The target is the UPF0102 protein SAMN02746019_00011320 from Chloroflexota: MRTHRASRRALGTAAEAFVAAHLEAQGYRIRARNWRCPFGEIDLIAEGEGWLLFIEVRARRNDRFGRPEESLSPRKRRRLQQTALAYLGQLEGPEPRWRVDLAAVSLDPRGRPMEVSFIENILE

The starting antibody Fv, with VH and VL each numbered sequentially, is: VH: QVHLVQSGAEVKEPGSSVTVSCKASGGVVRYAALSWVRQAPGQGLEWMGGIFMKFRLTTSAQRFQGRVTFTADESTTTVYMDLSSLRSDDTAVYYCARIVFIYNSDSDHPGMELLDSWGQGTLVTVSS VL: EIVMTQSPATLSLSSGERATLSCRASRSIETLLAWYQQKPGQAPRLLIYDASTRATGFSARFAGSGSGTEFTLTISSLQSEDSAIYYCQQGKIGFPITFGQGTKVEIK

Folding the sequences together gives this model.
């Protein structure tokens, strides 16, 4: 018997592309995708409307969304902050206005992104 | 442009210690990651380790563990490399350099470290 | 842990010739390779990163290529200011940074 489940990575990749396209439609420029340093990875980095956004993408199938902030452990929050600061530390010029946001993506049963909602400033 | 300015040359006796400083300016440098690389006369480059200035999180190359310590003063954006139990084969130019992390979006998300800005170097001579 | 091996040790060429420098990694590093140029009495200067992306301020005469374990730096019309030692460096995250031993390029 074969099982036909999209891998967590494949679902994450589709959700990230969906969020990137959404942000581009809103006038943001994508600076990086899956940016990595020793502390961890940031799913999307986008610039627009006077902000540099560090975006954690979360995708869920067909299930009712849990509260996105409840899925961020203290360890994950710390890694996101460290990773964002590592990116900032390699920039030229003055420190930009920046924040870390969560993009919650709903998927249909086949794993296709349907919609996205954002929770701003999730590290405060 | 990020600029890294190091302390001056030093002459040391065997068995002593040396501290080399590296002051960063010209960017969001208080969050910078800095590396130390040395070069003995006529020899190649040898990575010693590095530090994330904000978190004072350090790594050291295996061959220097126990002898090298990296510290940082965020308020002056200055990093320090302390090397102890000096030997004549520690005679080298010591460089600090800013670590930059990059990615290649066309592959399975590999991350890379590279050194994009270098200090002028500090000659440390250990007499025989 | 990842050993970088460069060849040749010294490359002596006339002005205008094409220089080819080799760098080999002891395990696959995909494209995660940088090249540095170091002139006498100076700090190294980043030349190429991600195997083939040229850093700002270097002529198109410098070209990097390769992936996996084999990499090449080519200088297509050697100029006197290109006389230097060239180092390759792997920077794969999760591994300590390591450099090759260097290739000295000399102009006859």
């Amino acid at each position: 018997m074969r099982t036909h489940r999209a891998s967590r990575r494949a679902l994450g990749t589709a959700a990230e592309a969906f969020v990137a396209a959404h942000l581009e439609a809103q006038g943001y420029r994508i600076r990086a995708r899956n940016w990595r340093c020793p502390f961890g990875e940031i799913d999307l980095i986008a610039e627009g409307e006077g902000w540099l956004l560090f975006i954690e993408v979360r995708a869920r199938r067909n299930d009712r969304f849990g509260r996105p902030e409840e899925s961020l452990s203290p360890r994950k929050r710390r890694r996101l902050q460290q990773t964002a600061l590592a990116y900032l530390g390699q920039l030229e010029g003055p420190e930009p206005r920046w924040r870390v946001d969560l993009a919650a993506v709903s998927l249909d049963p086949r794993g296709r992104p349907m919609e996205v909602s954002f929770i701003e400033n999730i590290l405060e | 442009q990020v600029h890294l300015v190091q302390s001056g040359a030093e002459v040391k006796e065997p068995g002593s210690s040396v501290t080399v400083s590296c002051k960063a300016s010209g960017g969001v440098v208080r969050y910078a990651a800095l590396s130390w690389v040395r070069q003995a006369p006529g020899q190649g480059l040898e990575w010693m380790g590095g530090i994330f200035m904000k978190f004072r999180l350090t790594t050291s190359a295996q061959r220097f563990q126990g002898r090298v310590t990296f510290t940082a003063d965020e308020s002056t954006t200055t990093v320090y490399m302390d090397l102890s139990s000096l030997r004549s084969d520690d005679t080298a130019v010591y460089y600090c350099a800013r670590i930059v992390f990059i990615y290649n979006s066309d592959s399975d998300h590999p991350g890379m470290e590279l050194l994009d800005s270098w200090g002028q170097g500090t000659l440390v001579t250990v007499s025989s | 842990e990842i050993v970088m091996t460069q060849s040749p040790a010294t490359l002596s060429l006339s002005s205008g010739e094409r220089a080819t420098l080799s760098c080999r990694a002891s395990r696959s590093i995909e494209t995660l390779l940088a090249w540095y140029q170091q002139k006498p009495g100076q700090a190294p200067r980043l030349l190429i990163y991600d195997a083939s992306t040229r850093a700002t301020g270097f002529s198109a005469r410098f070209a990097g290529s390769g992936s996996g374990t084999e990499f090449t730096l080519t200088i297509s019309s050697l100029q006197s200011e290109d006389s230097a030692i060239y180092y390759c460096q792997q920077g794969k995250i999760g591994f300590p940074i390591t450099f090759g031993q260097g290739t000295k390029v000399e102009i006859k």

Every structure and outcome here is a computed prediction, with no laboratory measurement behind it.

The first mutant changes VH phenylalanine 55 to serine and VH arginine 98 to histidine. Its predicted grip on the target loosens. Phe55 rests against target Phe39, Gln82 and Leu85, whereas serine only grazes the first two. His98 still meets target Gln90 but lacks arginine's salt bridge to Glu92. Either loss could matter, and the starting design remains the template.

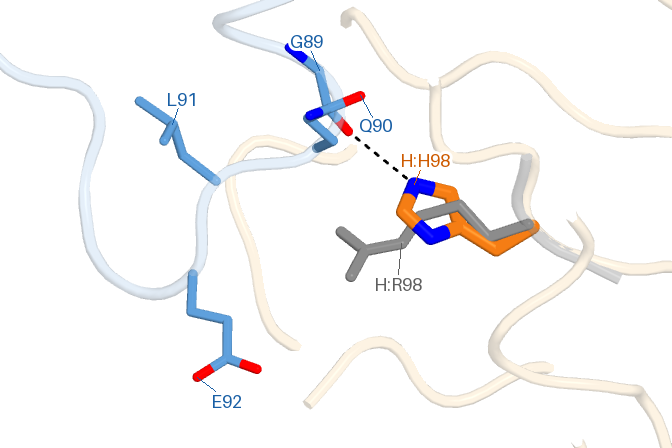
VH arginine 98 to histidine beside target Gln90 and Glu92, with the old side chain gray, the new one orange and target residues blue. Throughout, dashed lines are the polar contacts of just the one model drawn; a bond that most other predictions lack is treated as absent in the text.

Changing VH glycine 26 to glutamine and VH alanine 32 to tyrosine produces weaker predicted binding. Position 26 loses its faint contacts, while Tyr32 settles against target Gly89. The unchanged VH Arg98 loses its hold on target Gln90 and Glu92, suggesting that added bulk in CDR-H1 displaces it.

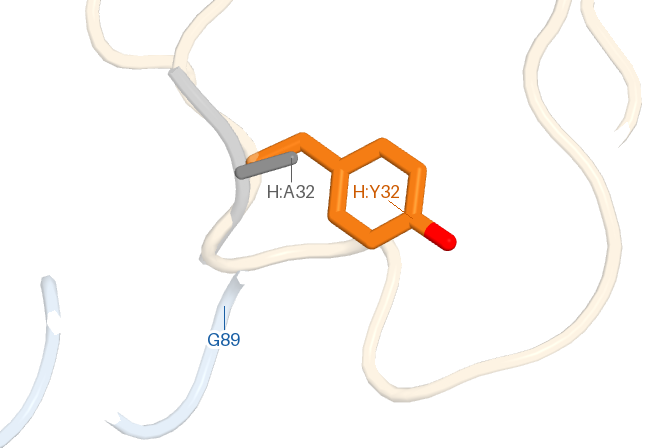
VH alanine 32 to tyrosine beside target Gly89.

With VH isoleucine 99 to valine and VH tyrosine 103 to glutamine in place, the antibody is expected to bind better. Tyr103 only skims the target strand from Arg33 to Trp35. Gln103 lies against target Trp35 and Arg36 and hydrogen-bonds to the Arg36 backbone, so a slimmer, flexible amide may suit this strand. Val99 newly brushes target Gln90 and could also contribute. This mutant becomes the template.

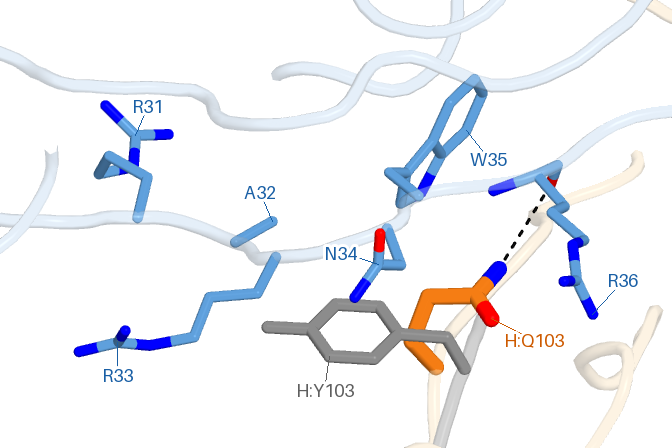
VH tyrosine 103 to glutamine along target Arg31 to Arg36.

Pairing VH valine 28 to asparagine with VH phenylalanine 52 to valine is predicted to be unfavorable for binding. Asn28 hydrogen-bonds to the target backbone at Leu91, Gly93 and Glu95 but leaves Leu88. Val52 keeps target Phe39 and loses Pro38, while VH Arg98 releases target Gln90. The new polar contacts apparently cannot repay these losses.

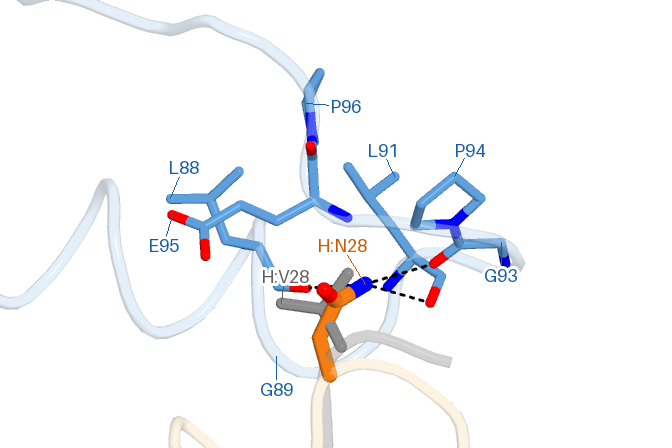
VH valine 28 to asparagine near target Leu88, Leu91, Gly93 and Glu95.

Next come VH tyrosine 31 to serine and VH arginine 98 to histidine. The computed verdict is a large loss. Tyr31 covers target Leu85 and Leu88 and hydrogen-bonds to Glu95, a double role serine seems too short to fill. The salt bridges from VH Arg98 to target Glu92 and from VH Arg30 to target Glu95 also disappear, so the damage cannot be assigned to serine alone.

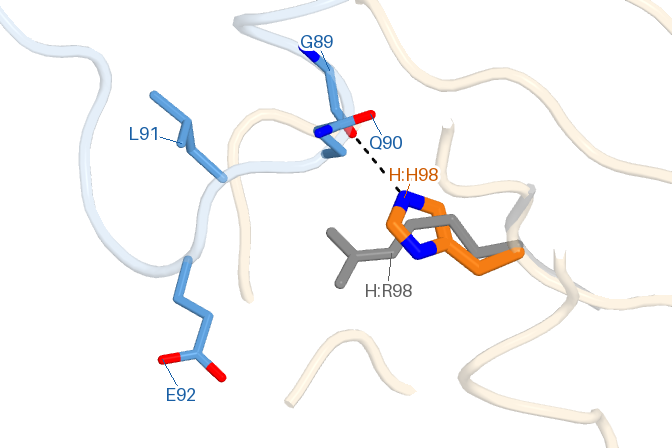
VH arginine 98 to histidine beside target Gly89 to Glu92.

For VH arginine 98 to threonine with VH phenylalanine 101 to asparagine, predicted affinity is lower than the template's. Thr98 keeps none of arginine's contacts with target Gln90, Leu91 and Glu92. Asn101 still sits against target Trp35 and Cys37 but misses Pro38, which the aromatic ring reaches. Both smaller side chains may be responsible.

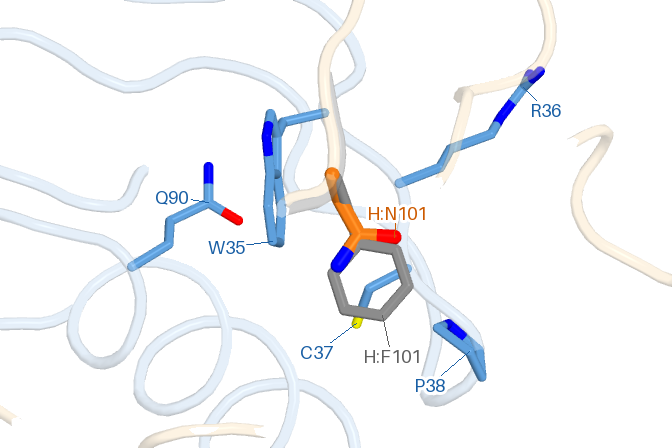
VH phenylalanine 101 to asparagine near target Trp35, Cys37 and Pro38.

With VH histidine 109 to glycine and VH glycine 111 to threonine, the modelled grip tightens. Position 109 gives up a glancing contact with target Arg36, while Thr111 leans on that residue and bonds to its backbone, where glycine has no steady contact. VH Gln103 shifts its hydrogen bond to the backbone of target Arg33, and VH Ser107 and Asp108 gain bonds to target Arg33 and Asn34, respectively. Together the replacements seem to let CDR-H3 follow more of the strand. Both enter the template.

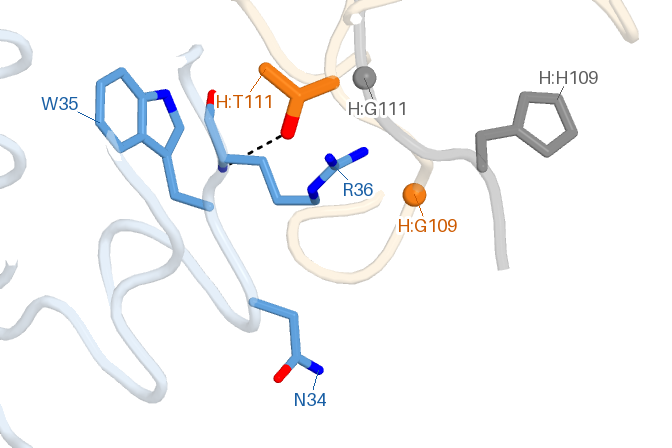
VH histidine 109 to glycine and glycine 111 to threonine beside target Asn34 to Arg36.

Changing VH lysine 54 to glutamate and VH arginine 98 to tyrosine yields weaker computed binding. Position 54 only grazes target Leu85 with either charge. Tyr98 bonds to the backbone of target Gly89 but gives up Gln90 and the Glu92 salt bridge, making it the likelier cause.

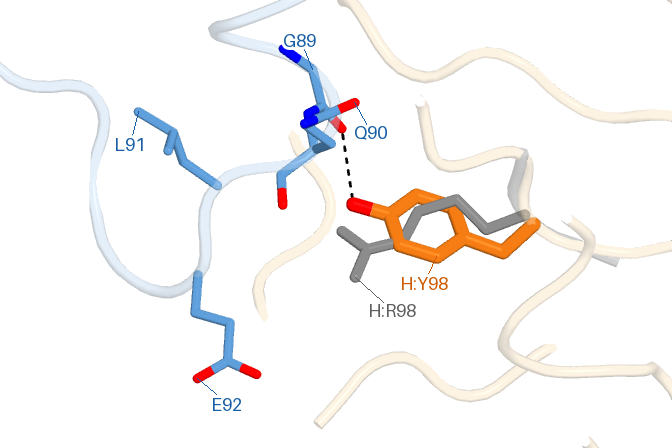
VH arginine 98 to tyrosine beside target Gly89 to Glu92.

Carrying VH valine 28 to leucine and VH phenylalanine 101 to tyrosine, the antibody is expected to bind about as well as the template. Leucine adds contact with target Leu88 and Pro94, and tyrosine reproduces phenylalanine's contacts. Hydrogen bonds elsewhere to target Asn34, Gln90 and Glu92 are lost, perhaps offsetting the extra packing. Neither replacement is kept.

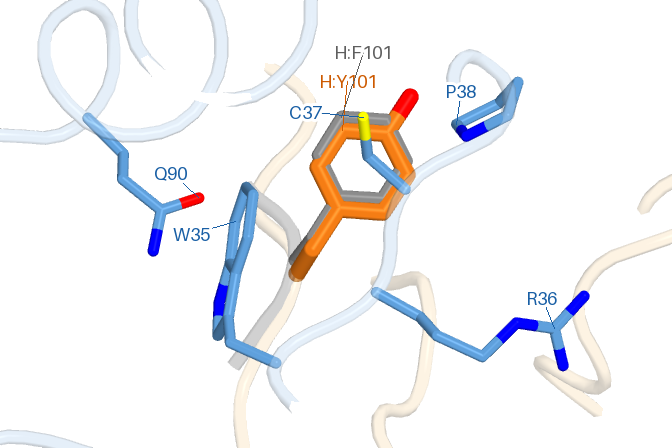
VH phenylalanine 101 to tyrosine near target Trp35 to Pro38 and Gln90.

Combining VH aspartate 108 to proline with VL isoleucine 93 to leucine is predicted to be neutral. Proline forfeits the hydrogen bond to target Asn34, and neighboring VH Ser107 loses its bond to target Arg33. VL Leu93 keeps target Arg36 and adds Cys37. Either those bonds matter little or leucine compensates, and the template stands.

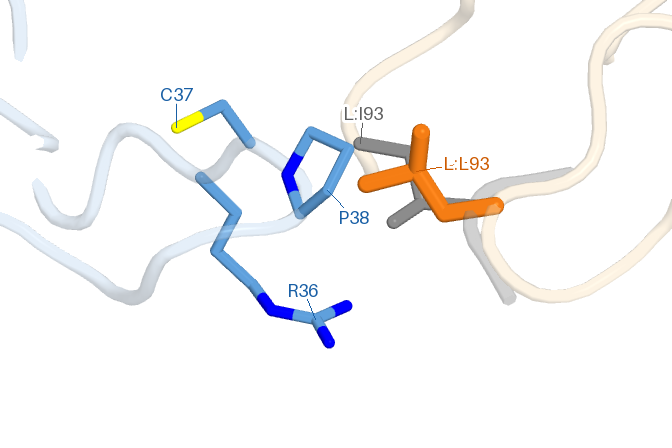
VL isoleucine 93 to leucine beside target Arg36, Cys37 and Pro38.

For VH arginine 30 to lysine and VH lysine 54 to arginine, the computed verdict is no appreciable change. Lys30 preserves the salt bridge to target Glu95, suggesting that either positive side chain serves. Position 54 stays at the fringe of target Leu85. The template is retained.

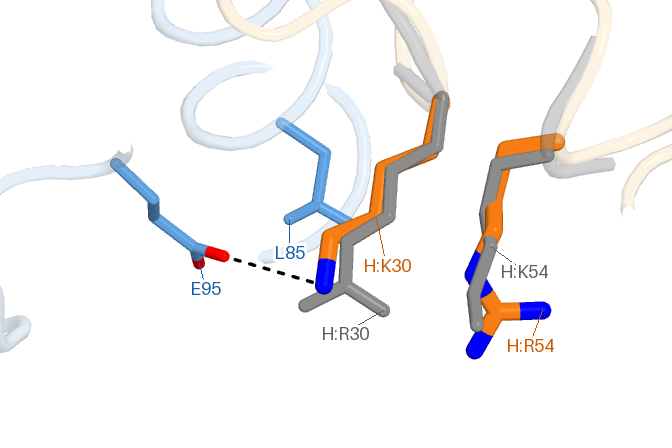
VH arginine 30 to lysine and lysine 54 to arginine with target Glu95 and Leu85.

The mutant with VH valine 28 to arginine and VH valine 100 to glutamine has lower predicted affinity than the template. Arg28 bonds widely to the target backbone, at Leu88 and from Leu91 to Pro94, and Gln100 keeps valine's contact with target Gln90. However, VH Tyr31 trades target Leu88 for Gly89, and VH Phe52 trades target Pro38 for Ala86. Disturbed aromatic packing may outweigh the added bonds.

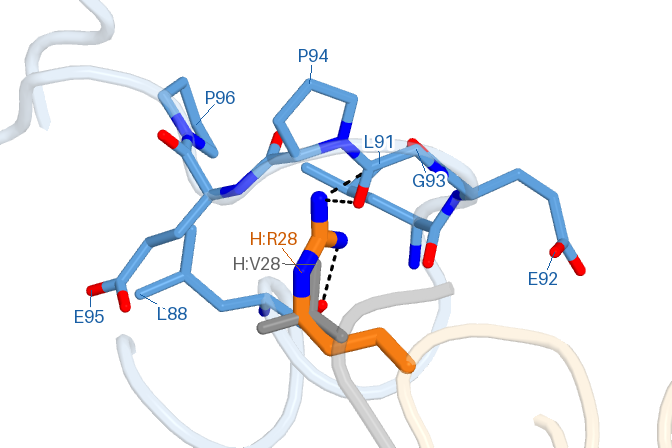
VH valine 28 to arginine near target Leu88 and Leu91 to Pro96.

With VH valine 100 to threonine and VH phenylalanine 101 to tyrosine, the predicted grip neither tightens nor loosens. Threonine, branched like valine, still rests on target Gln90, and tyrosine still covers target Trp35, Cys37 and Pro38. Preserved shape probably explains the tolerance. Neither replacement is adopted.

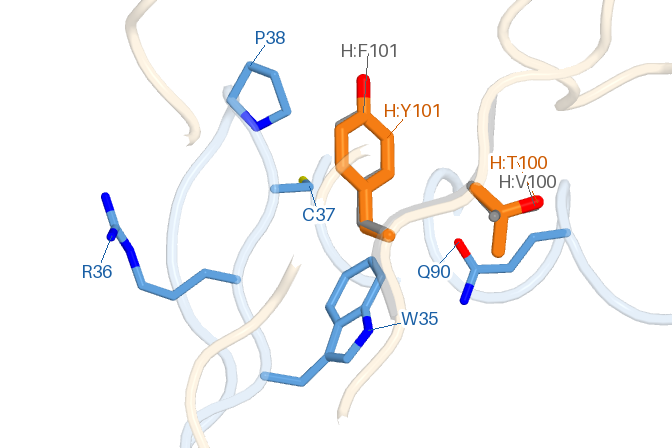
VH valine 100 to threonine and phenylalanine 101 to tyrosine near target Trp35 to Pro38 and Gln90.

Changing VH phenylalanine 52 to asparagine and VH glutamine 103 to aspartate produces far weaker predicted binding. Phe52 covers target Pro38 and Phe39, a nonpolar patch that asparagine fails to hold. The shorter Asp103 keeps target Trp35 but loses the bond to the Arg33 backbone, possibly because a carboxylate cannot donate a hydrogen bond as an amide can. The two costs cannot be separated.

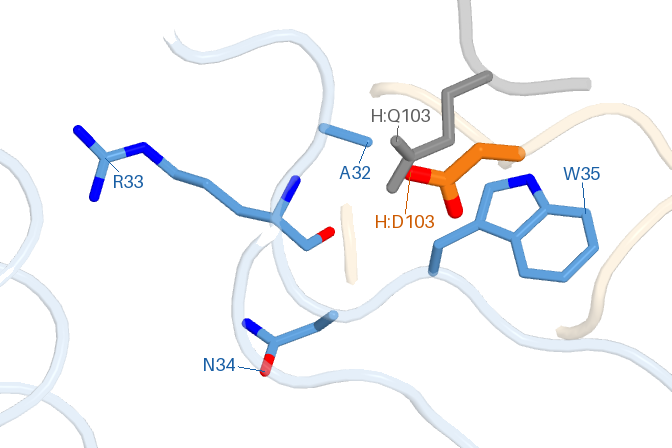
VH glutamine 103 to aspartate along target Ala32 to Trp35.

With VH phenylalanine 101 to tyrosine and VH serine 107 to aspartate in place, binding is expected to stay about the same. Tyrosine again keeps the ring's contacts. Position 107 bonds to target Arg33 from backbone to backbone, which aspartate can also do. The template is unchanged.

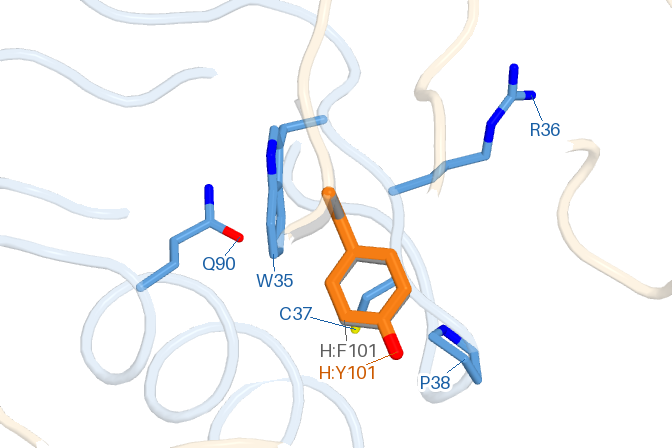
VH phenylalanine 101 to tyrosine beside target Trp35, Cys37, Pro38 and Gln90.

Pairing VH phenylalanine 55 to tryptophan with VH serine 107 to aspartate is neutral for modelled binding. The larger ring retains target Phe39, Gln82 and Leu85 and extends to Gln81, while Asp107 here loses its bond to target Arg33. There appears to be room for tryptophan, but this mutant is not carried forward.

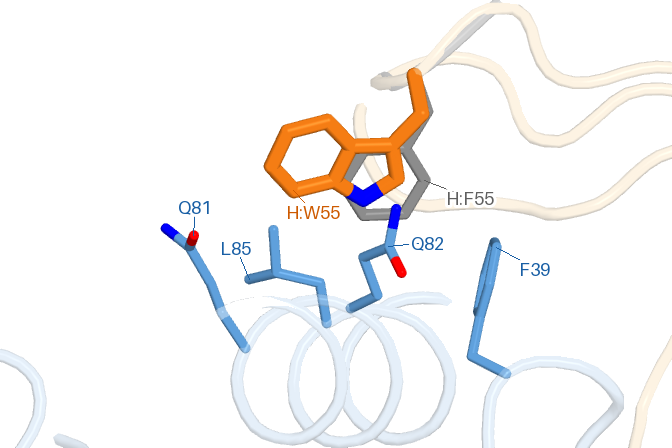
VH phenylalanine 55 to tryptophan near target Phe39, Gln81, Gln82 and Leu85.

For VH glycine 27 to glutamine and VH arginine 98 to asparagine, the computed verdict is a loss. Gln27 makes firmer contact with target Gly93, but VH Val28 loses its backbone bond to target Leu91. Asn98 holds neither target Gln90 nor Glu92, presumably lacking arginine's reach and charge.

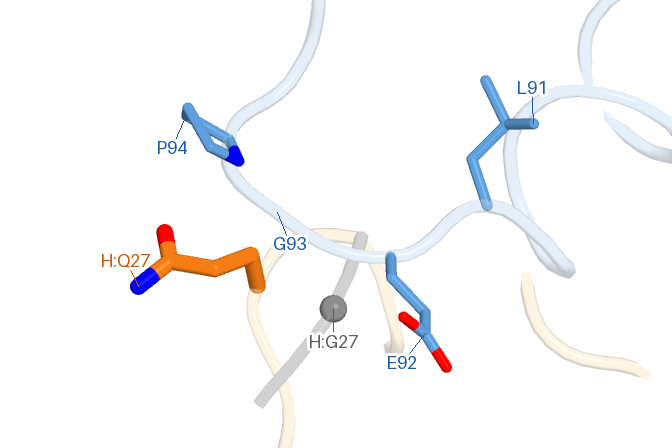
VH glycine 27 to glutamine beside target Leu91 to Pro94.

The best design, predicted to bind better than the start and modelled with a confident interface, carries VH isoleucine 99 to valine, tyrosine 103 to glutamine, histidine 109 to glycine and glycine 111 to threonine: VH: QVHLVQSGAEVKEPGSSVTVSCKASGGVVRYAALSWVRQAPGQGLEWMGGIFMKFRLTTSAQRFQGRVTFTADESTTTVYMDLSSLRSDDTAVYYCARVVFIQNSDSDGPTMELLDSWGQGTLVTVSS VL: EIVMTQSPATLSLSSGERATLSCRASRSIETLLAWYQQKPGQAPRLLIYDASTRATGFSARFAGSGSGTEFTLTISSLQSEDSAIYYCQQGKIGFPITFGQGTKVEIK

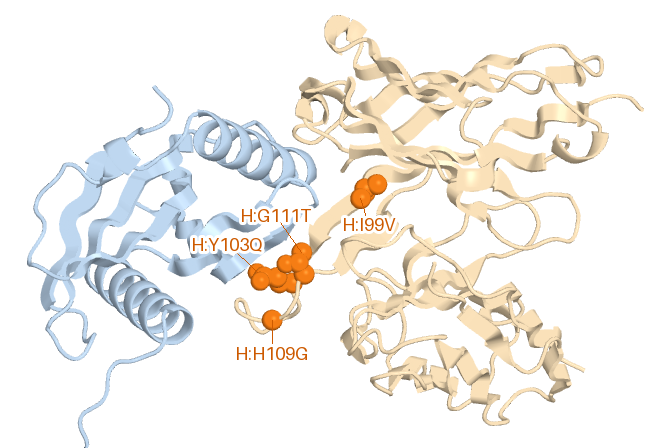
The final complex, with the target pale blue, the antibody pale orange and side chains that differ from the start as orange spheres.

The predictions favor a CDR-H3 that follows the target strand from Arg33 to Arg36, with neutral polar side chains, VH Gln103 and Thr111, bonding to its backbone. These arrive with VH Val99 and Gly109, respectively, so the credit belongs to the pairs.

They also favor positive charges facing the target's acidic loop: VH Arg98 for Glu92, and arginine or lysine at VH 30 for Glu95. Every mutant replacing Arg98 fares worse, though each carries a second replacement. Aromatic rings are preferred over the nonpolar surfaces: VH Tyr31 on target Leu85 and Leu88, VH Phe52 on target Pro38 and Phe39, phenylalanine or tryptophan at VH 55, and phenylalanine or tyrosine at VH 101.

On the same paired evidence, the predictions disfavor exchanging those rings for small side chains, adding bulk at VH 26 and 32 together, or giving up a nonpolar residue at VH 28 for extra hydrogen bonds.